# Minibinder swaps against an ERCC4 domain protein

This site asks a binder to handle two kinds of chemistry at once. A β-strand offers backbone groups that need hydrogen-bond partners, while the helix beside it mixes greasy side chains with charged ones. The target is an ERCC4 domain-containing protein from Staphylothermus marinus. All structures and binding outcomes here are computed predictions, and none comes from an assay.

Target sequence: MGFCDYIVSVDEYFVGVERKTPSDFANSVIDNRVFNQAYMLSIIFPRSYILIEGFMFEAQAFSNFPRRAYIGALVSLSLKTAPHGQRGSVSIISVETKSDVITFLELLNKQLEEKDFTNL

Starting binder, 78 residues: SKKKRTIIIPSTVDADKVTEDEIERIVSDDVSDAEELMNRMAGKGRLRPSQQGNTLIFELRSEDGLFAVIVLITIVRN

A model of the two together, with the target as the first chain:
Amino acid sequence: MGFCDYIVSVDEYFVGVERKTPSDFANSVIDNRVFNQAYMLSIIFPRSYILIEGFMFEAQAFSNFPRRAYIGALVSLSLKTAPHGQRGSVSIISVETKSDVITFLELLNKQLEEKDFTNL
Amino acid sequence: SKKKRTIIIPSTVDADKVTEDEIERIVSDDVSDAEELMNRMAGKGRLRPSQQGNTLIFELRSEDGLFAVIVLITIVRN
Repeated sequence: MGFCDYIVSVDEYFVGVERKTPSDFANSVIDNRVFNQAYMLSIIFPRSYILIEGFMFEAQAFSNFPRRAYIGALVSLSLKTAPHGQRGSVSIISVETKSDVITFLELLNKQLEEKDFTNL
Repeated sequence: SKKKRTIIIPSTVDADKVTEDEIERIVSDDVSDAEELMNRMAGKGRLRPSQQGNTLIFELRSEDGLFAVIVLITIVRN
């Protein structure tokens, strides 16, 4: 699976989760990979996440990617990942550590079981 | 009623680029993550390793069968 690090499911409902470091995110913005990945997630899964593990300053420090550009990419990606129509939603969420990634997966799986999210 | 919950951790490994020791580390790391998830979600589970074709499968399942973490490691050769 080249664009999805975790798949979280409840019965037959599958959610894709792609993990990235802030530097990976920045590099994937530079070469447009993140937009292509978001598109692919949106046609594969009814709901997906791009989960950024780490801090924004890491993109500046390790990839020479300015804060303004990083924030601009987040805004652009959030506007392009429409939750309507035939495509699934793609949410962008940041957590700090690997332990937070595990907690995210736990809580996502539990809350997907507990909630009716087909109607808002 | 209780629903079945699963977390799948898929990986693809290029056998031409990694050693057997590196594969063992990937397995150990992914199974460790699966064990942490199992502990948080359902307590201690039962690990069942298997293989289907070029995919190593490590299924960690809760005692009631309603939660599983499945590590899939697909080994590709060129």

At the start, the binder's first strand pairs with the target strand running from D5 to V10, and its first helix lies against the target helix spanning K98 to E113. Each variant is made from the working design, the best one so far, and compared with it. Swaps always refer to binder residues.

## L37K

Per the model, binding drops sharply after L37K. Binder L37, in the first helix, rests against target I102, L105 and E106, whereas lysine only grazes Y6 and I102. The binder shifts, and its strand loses contacts with target D5, V8 and N109. A charged, flexible side chain is probably a poor substitute for leucine on this largely nonpolar patch. The swap is dropped.

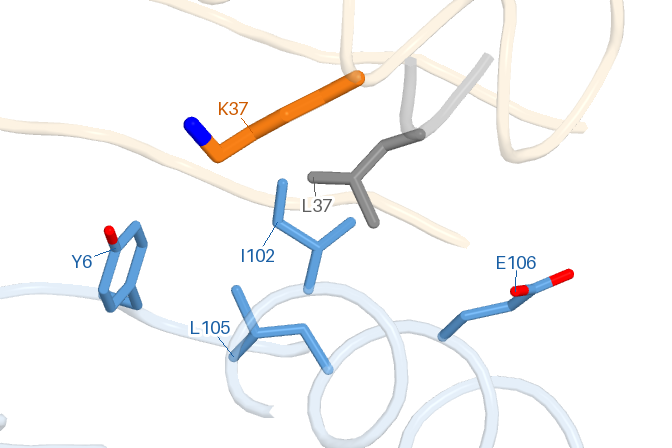
L37K with target Y6, I102, L105 and E106, showing the old side chain in gray, the new one in orange and target residues in blue. In every panel, a dashed line is a polar contact in that particular model; only those that persist from model to model count as bonds in the text.

## K4R+V27A

The model suggests that K4R+V27A raises affinity. At loop position 4, arginine makes the same backbone hydrogen bonds to target D11 as lysine, and helix position 27 has no steady target contact before or after. The contacts do not explain the gain, and neither swap can be credited alone. Both enter the working design.

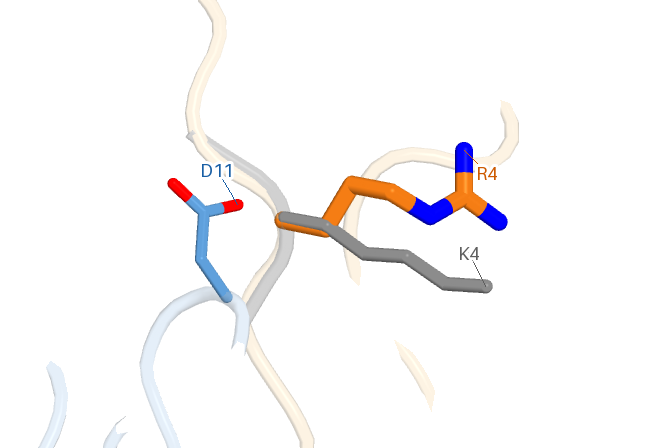
K4R beside target D11.

## P10L

The predicted effect of P10L is improved target engagement. Proline, in the binder's first strand, touches only target D5. Leucine lies against C4, D5, Y6 and I7 and forms a backbone hydrogen bond with D5, although binder E36 loses touch with target I102. Proline has no backbone NH to donate, so leucine plausibly extends the strand pairing while also covering more surface. P10L is carried forward.

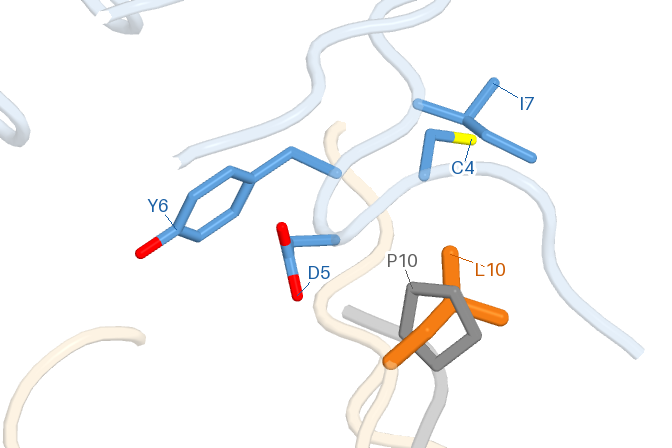
P10L with target C4, D5, Y6 and I7.

## L37F+F67N

Following L37F+F67N, the binder is expected to bind less tightly. F37 still meets target I102 and L105 but loses E106, and position 67, in the fourth strand, gives up its faint contact with target N109. Binder I7 also loses target L105 and N109, and binder D33 loses I102. The ring may fit less well than leucine, or the polar N67 may unsettle the binder's fold. Neither swap is kept.

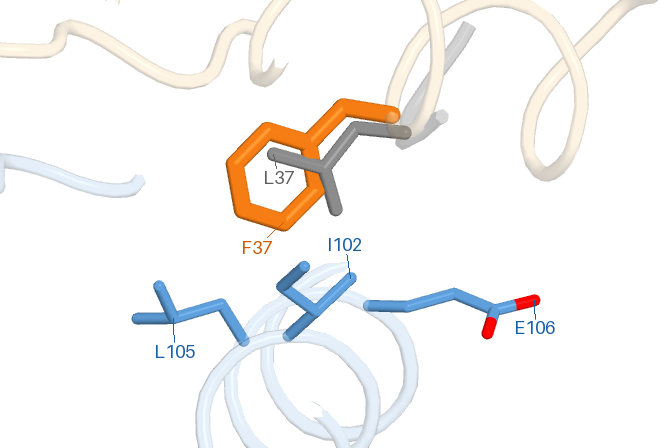
L37F with target I102, L105 and E106.

## R4A

Per the model, binding moves neither up nor down after R4A. Alanine preserves the hydrogen bonds to target D11, which come from the binder's backbone. A long, positive side chain therefore seems unnecessary at this loop position. The working design retains R4.

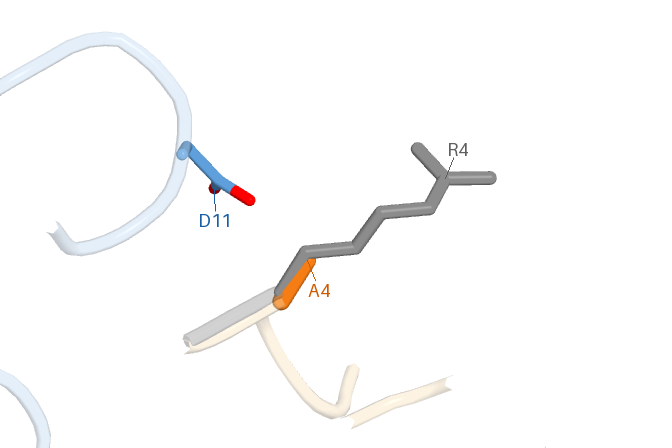
R4A beside target D11.

## M41R

The model suggests that M41R leaves affinity about where it was. Methionine, in the binder helix, lies against target E106, N109 and K110. Arginine loses N109 but forms a salt bridge with E113, and binder K3 and I7 pick up contacts with the target's E113 backbone and V8, respectively. The new charge pair may be too exposed to water to add much. M41 stays.

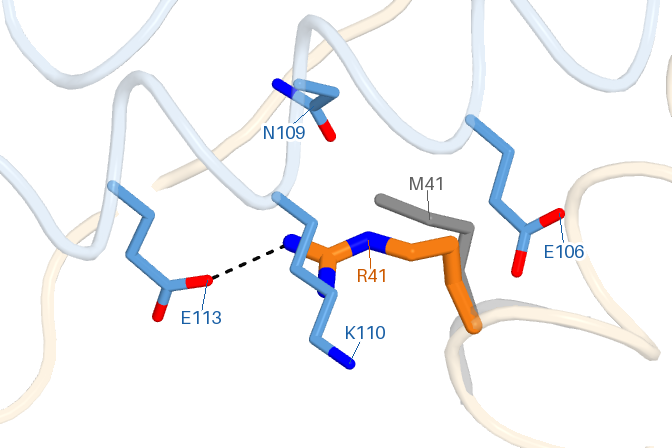
M41R with target E106, N109, K110 and E113.

## T6S+E20D

With T6S+E20D, predicted target engagement is comparable to that of the working design. In the binder strand, serine keeps threonine's backbone pairing with target S9 and adds a side-chain hydrogen bond to it, perhaps only replacing one to water. Helix position 20 makes no lasting target contact with either acid. The pair is not adopted.

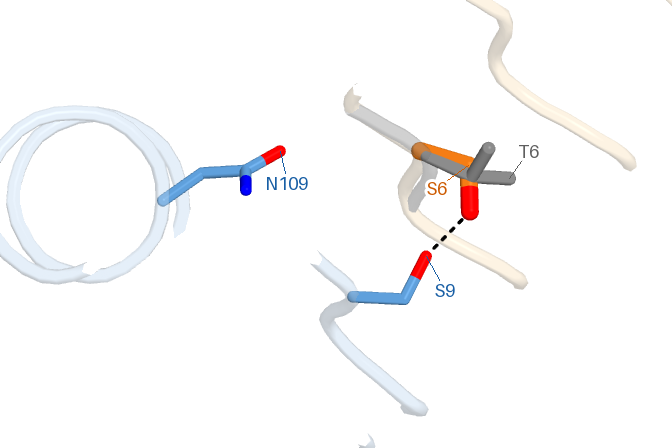
T6S with target S9 and N109.

## I8T

Following I8T, the binder is predicted to hold the target about as tightly. Threonine keeps the backbone hydrogen bond to target I7 but loses the side-chain packing against it, and binder L10 loses target C4. Both residues are β-branched and suit a strand, which may matter more here than a greasy surface. I8 remains.

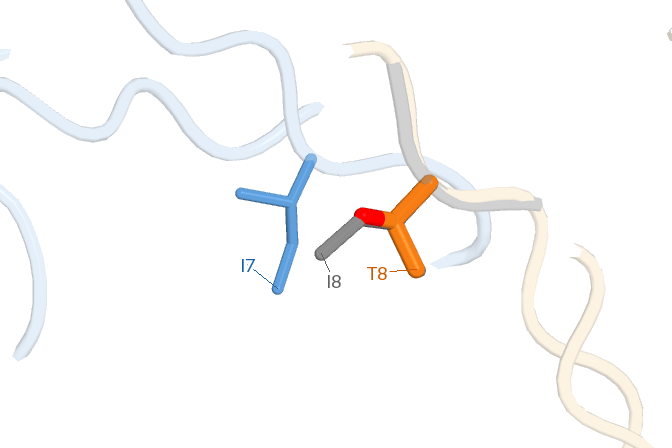
I8T beside target I7.

## T6S+V18L

Modelled binding holds level after T6S+V18L. Serine again adds a hydrogen bond to target S9 on top of the backbone pairing, while binder L10 loses target C4. Loop position 18 has no steady target contact as valine or leucine. With either partner swap, the extra bond brings no evident benefit, and the working design is unchanged.

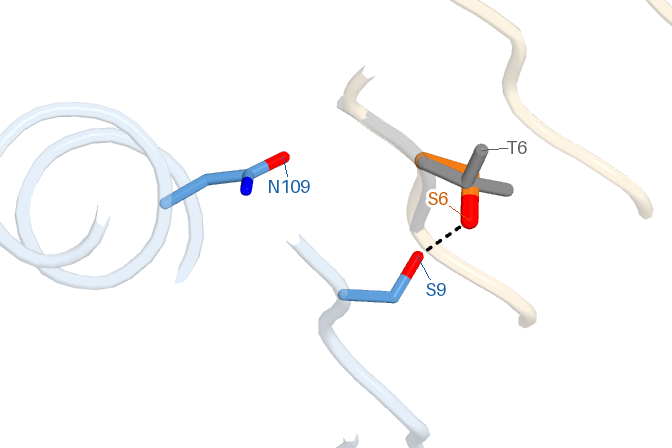
T6S with target S9 and N109.

## K3F+D33F

The model suggests that K3F+D33F lowers affinity. Binder K3, in the opening loop, touches target V10, D11 and E113 and forms a salt bridge with D116, all of which phenylalanine loses. In the helix, F33 spreads over target Y6, K98, I102 and L105, but gives up the salt bridge from D33 to K98.

Other contacts rearrange too: binder R4, for example, gains a salt bridge with target E113 and loses a hydrogen bond to D11. The lost charge pairs may outweigh the new packing, though the cost cannot be assigned to one swap. Both are dropped.

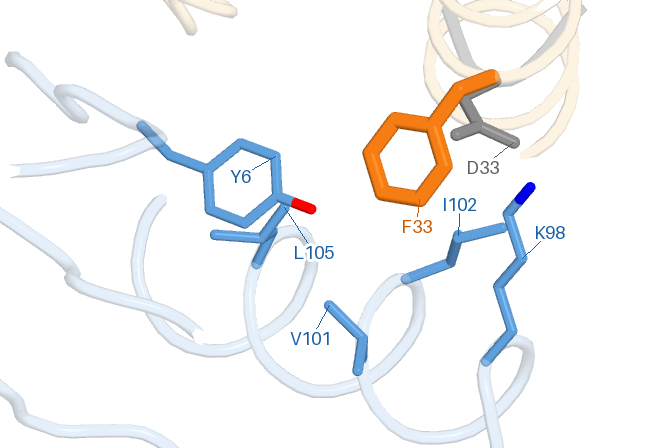
D33F with target Y6, K98, V101, I102 and L105.

## F58Y

The computed effect of F58Y on target engagement is negligible. Position 58 sits in the binder's third strand and has no steady target contact with either ring, so the added hydroxyl has no evident role at the interface. F58 is retained.

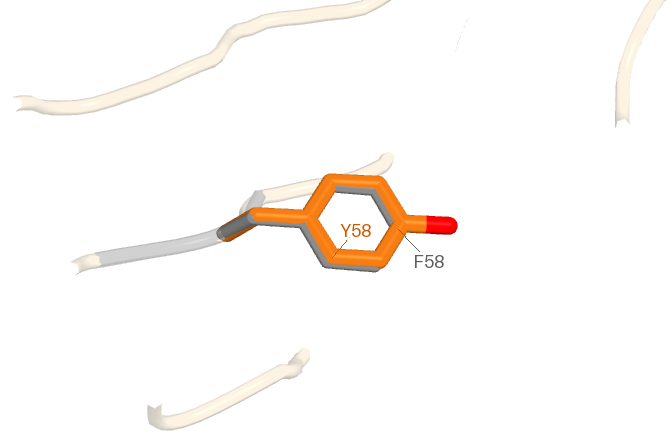
F58Y, with no target residue close enough to be drawn.

## M41N

Following M41N, the binder is expected to bind about as tightly as the working design. The shorter asparagine only brushes target E106 and K110 and loses N109, which instead forms a hydrogen bond with binder R5. Methionine's packing on this polar stretch appears to be dispensable. The swap is not taken up.

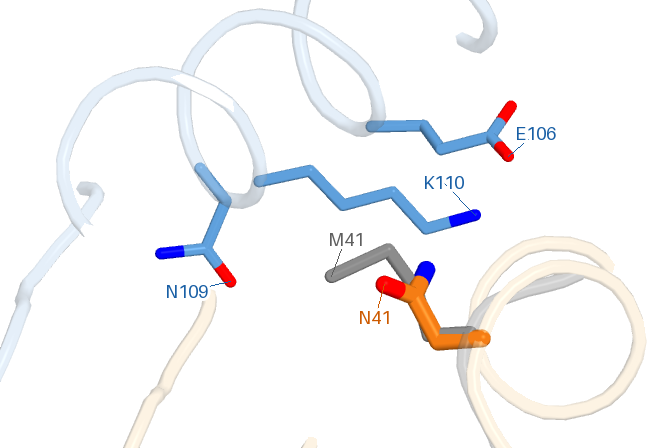
M41N with target E106, N109 and K110.

## R5L+F67L

Per the model, binding is essentially unmoved by R5L+F67L. In the binder strand, leucine loses arginine's salt bridge with target E113, but still lies against N109 and E113 and also reaches V10. Position 67 only skims target N109, as before. Nonpolar contact may offset the lost charge pair, or that pair may contribute little. Neither swap is kept.

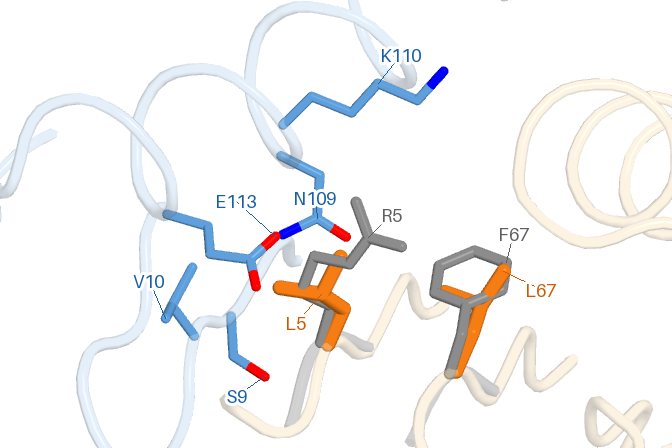
R5L+F67L with target S9, V10, N109, K110 and E113.

## M41L+L66N

The model suggests that M41L+L66N leaves affinity roughly as it was. Leucine covers target E106, N109 and K110 just as methionine does, and loop position 66 has no steady target contact either way. Binder K3 and R5 gain hydrogen bonds to the target's E113 backbone and N109, respectively, and binder I7 trades target L105 for V8. The working design stays the same.

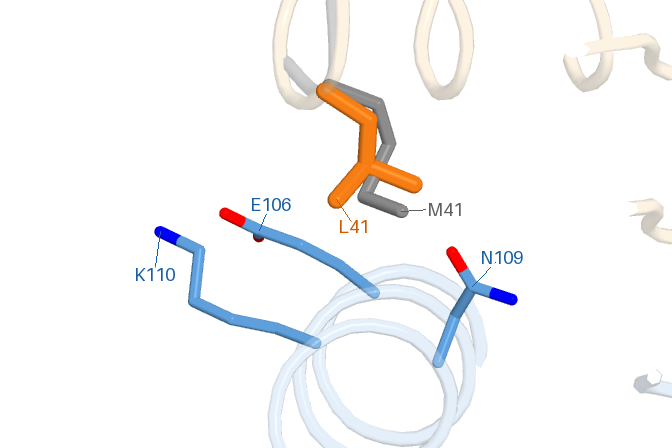
M41L with target E106, N109 and K110.

## I8E+M41L

For I8E+M41L, predicted engagement is on a par with the working design. Glutamate keeps both the backbone bond and the packing against target I7, and L41 again matches methionine's contacts. Binder K3, R5 and I7 gain the same contacts as in the previous variant, while binder L10 loses target Y6. Since glutamate is not β-branched, position 8 seems to depend mainly on its backbone. The pair is not carried forward.

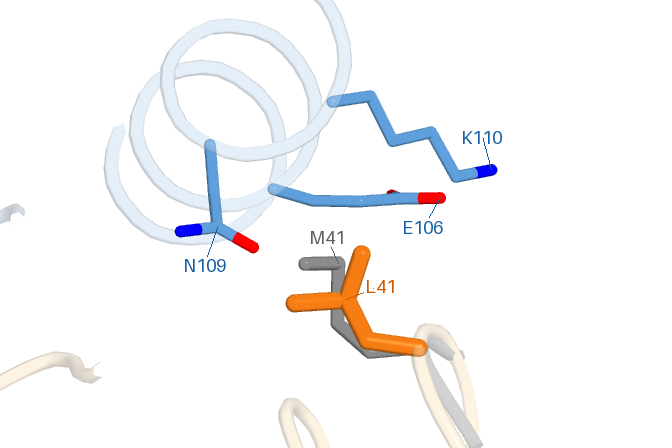
M41L with target E106, N109 and K110.

## K3M+I7Y

Following K3M+I7Y, the binder is predicted to bind far less tightly. M3 still touches target V10, D11 and E113 but cannot form the salt bridge with D116. In the binder strand, Y7 keeps isoleucine's contacts with target L105 and N109, adds V8, and hydrogen-bonds to the backbone of L105 and E106. Binder L10 loses target Y6, and binder E36 regains I102.

These contacts do not readily explain so large a drop. Tyrosine may crowd the space between the target's strand and helix, and the lost charge may also count. Both swaps are dropped.

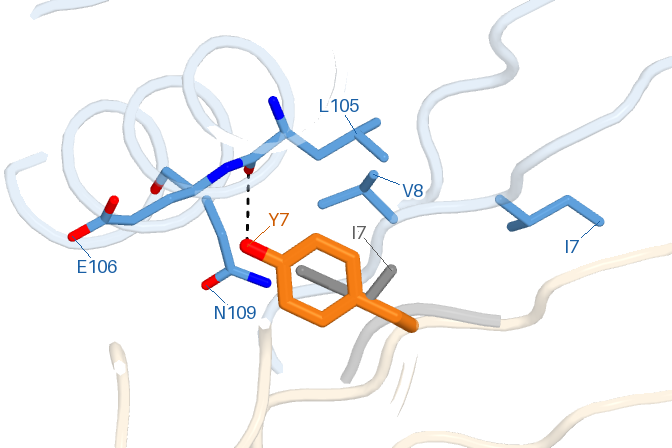
I7Y with target I7, V8, L105, E106 and N109.

## The final design

The best design overall is the starting binder with K4R+P10L+V27A. Its predicted binding is far better than at the start, and its interface is modelled with confidence.

Final sequence: SKKRRTIIILSTVDADKVTEDEIERIASDDVSDAEELMNRMAGKGRLRPSQQGNTLIFELRSEDGLFAVIVLITIVRN

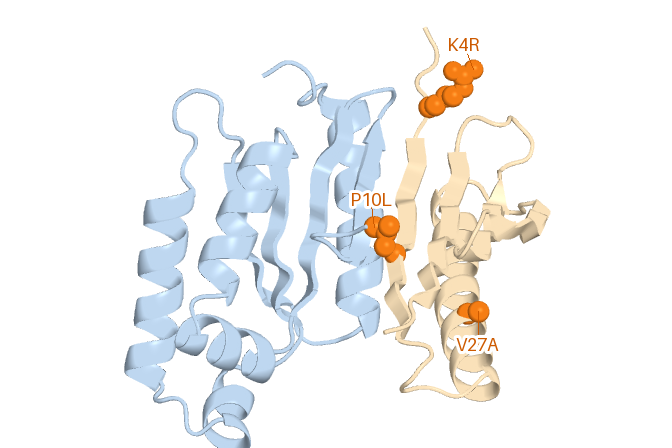
The final complex, with the target in pale blue, the binder in pale orange and side chains that differ from the start as orange spheres.

## What this target wants

The predictions favor a binder strand whose backbone pairs with the target from D5 to D11, through binder positions 4, 6, 8 and 10. The first three tolerate the side chains tried. At position 10, leucine is preferred to proline, probably because it supplies both a backbone NH and nonpolar contact.

Against the target helix, the predictions favor medium-sized aliphatic residues: binder L37 on target I102 and L105, and binder I7 on target L105 and N109. Lysine at 37 is the clearest thing to avoid. Aromatic rings at 7 or 37 also look risky, although each appears only alongside another swap.

Around these contacts, the best design pairs binder K3 with target D116 and binder D33 with target K98. Variants that remove these charges fare worse in the model, so keeping them is prudent, though neither is tested alone. Binder I9 on target Y6 and binder R40 on target T103 and E106 also belong to the interface but are never varied. Positions 5 and 41 accept both charged and nonpolar side chains, and the extra polar contacts tried at 6 and 41 bring no predicted gain.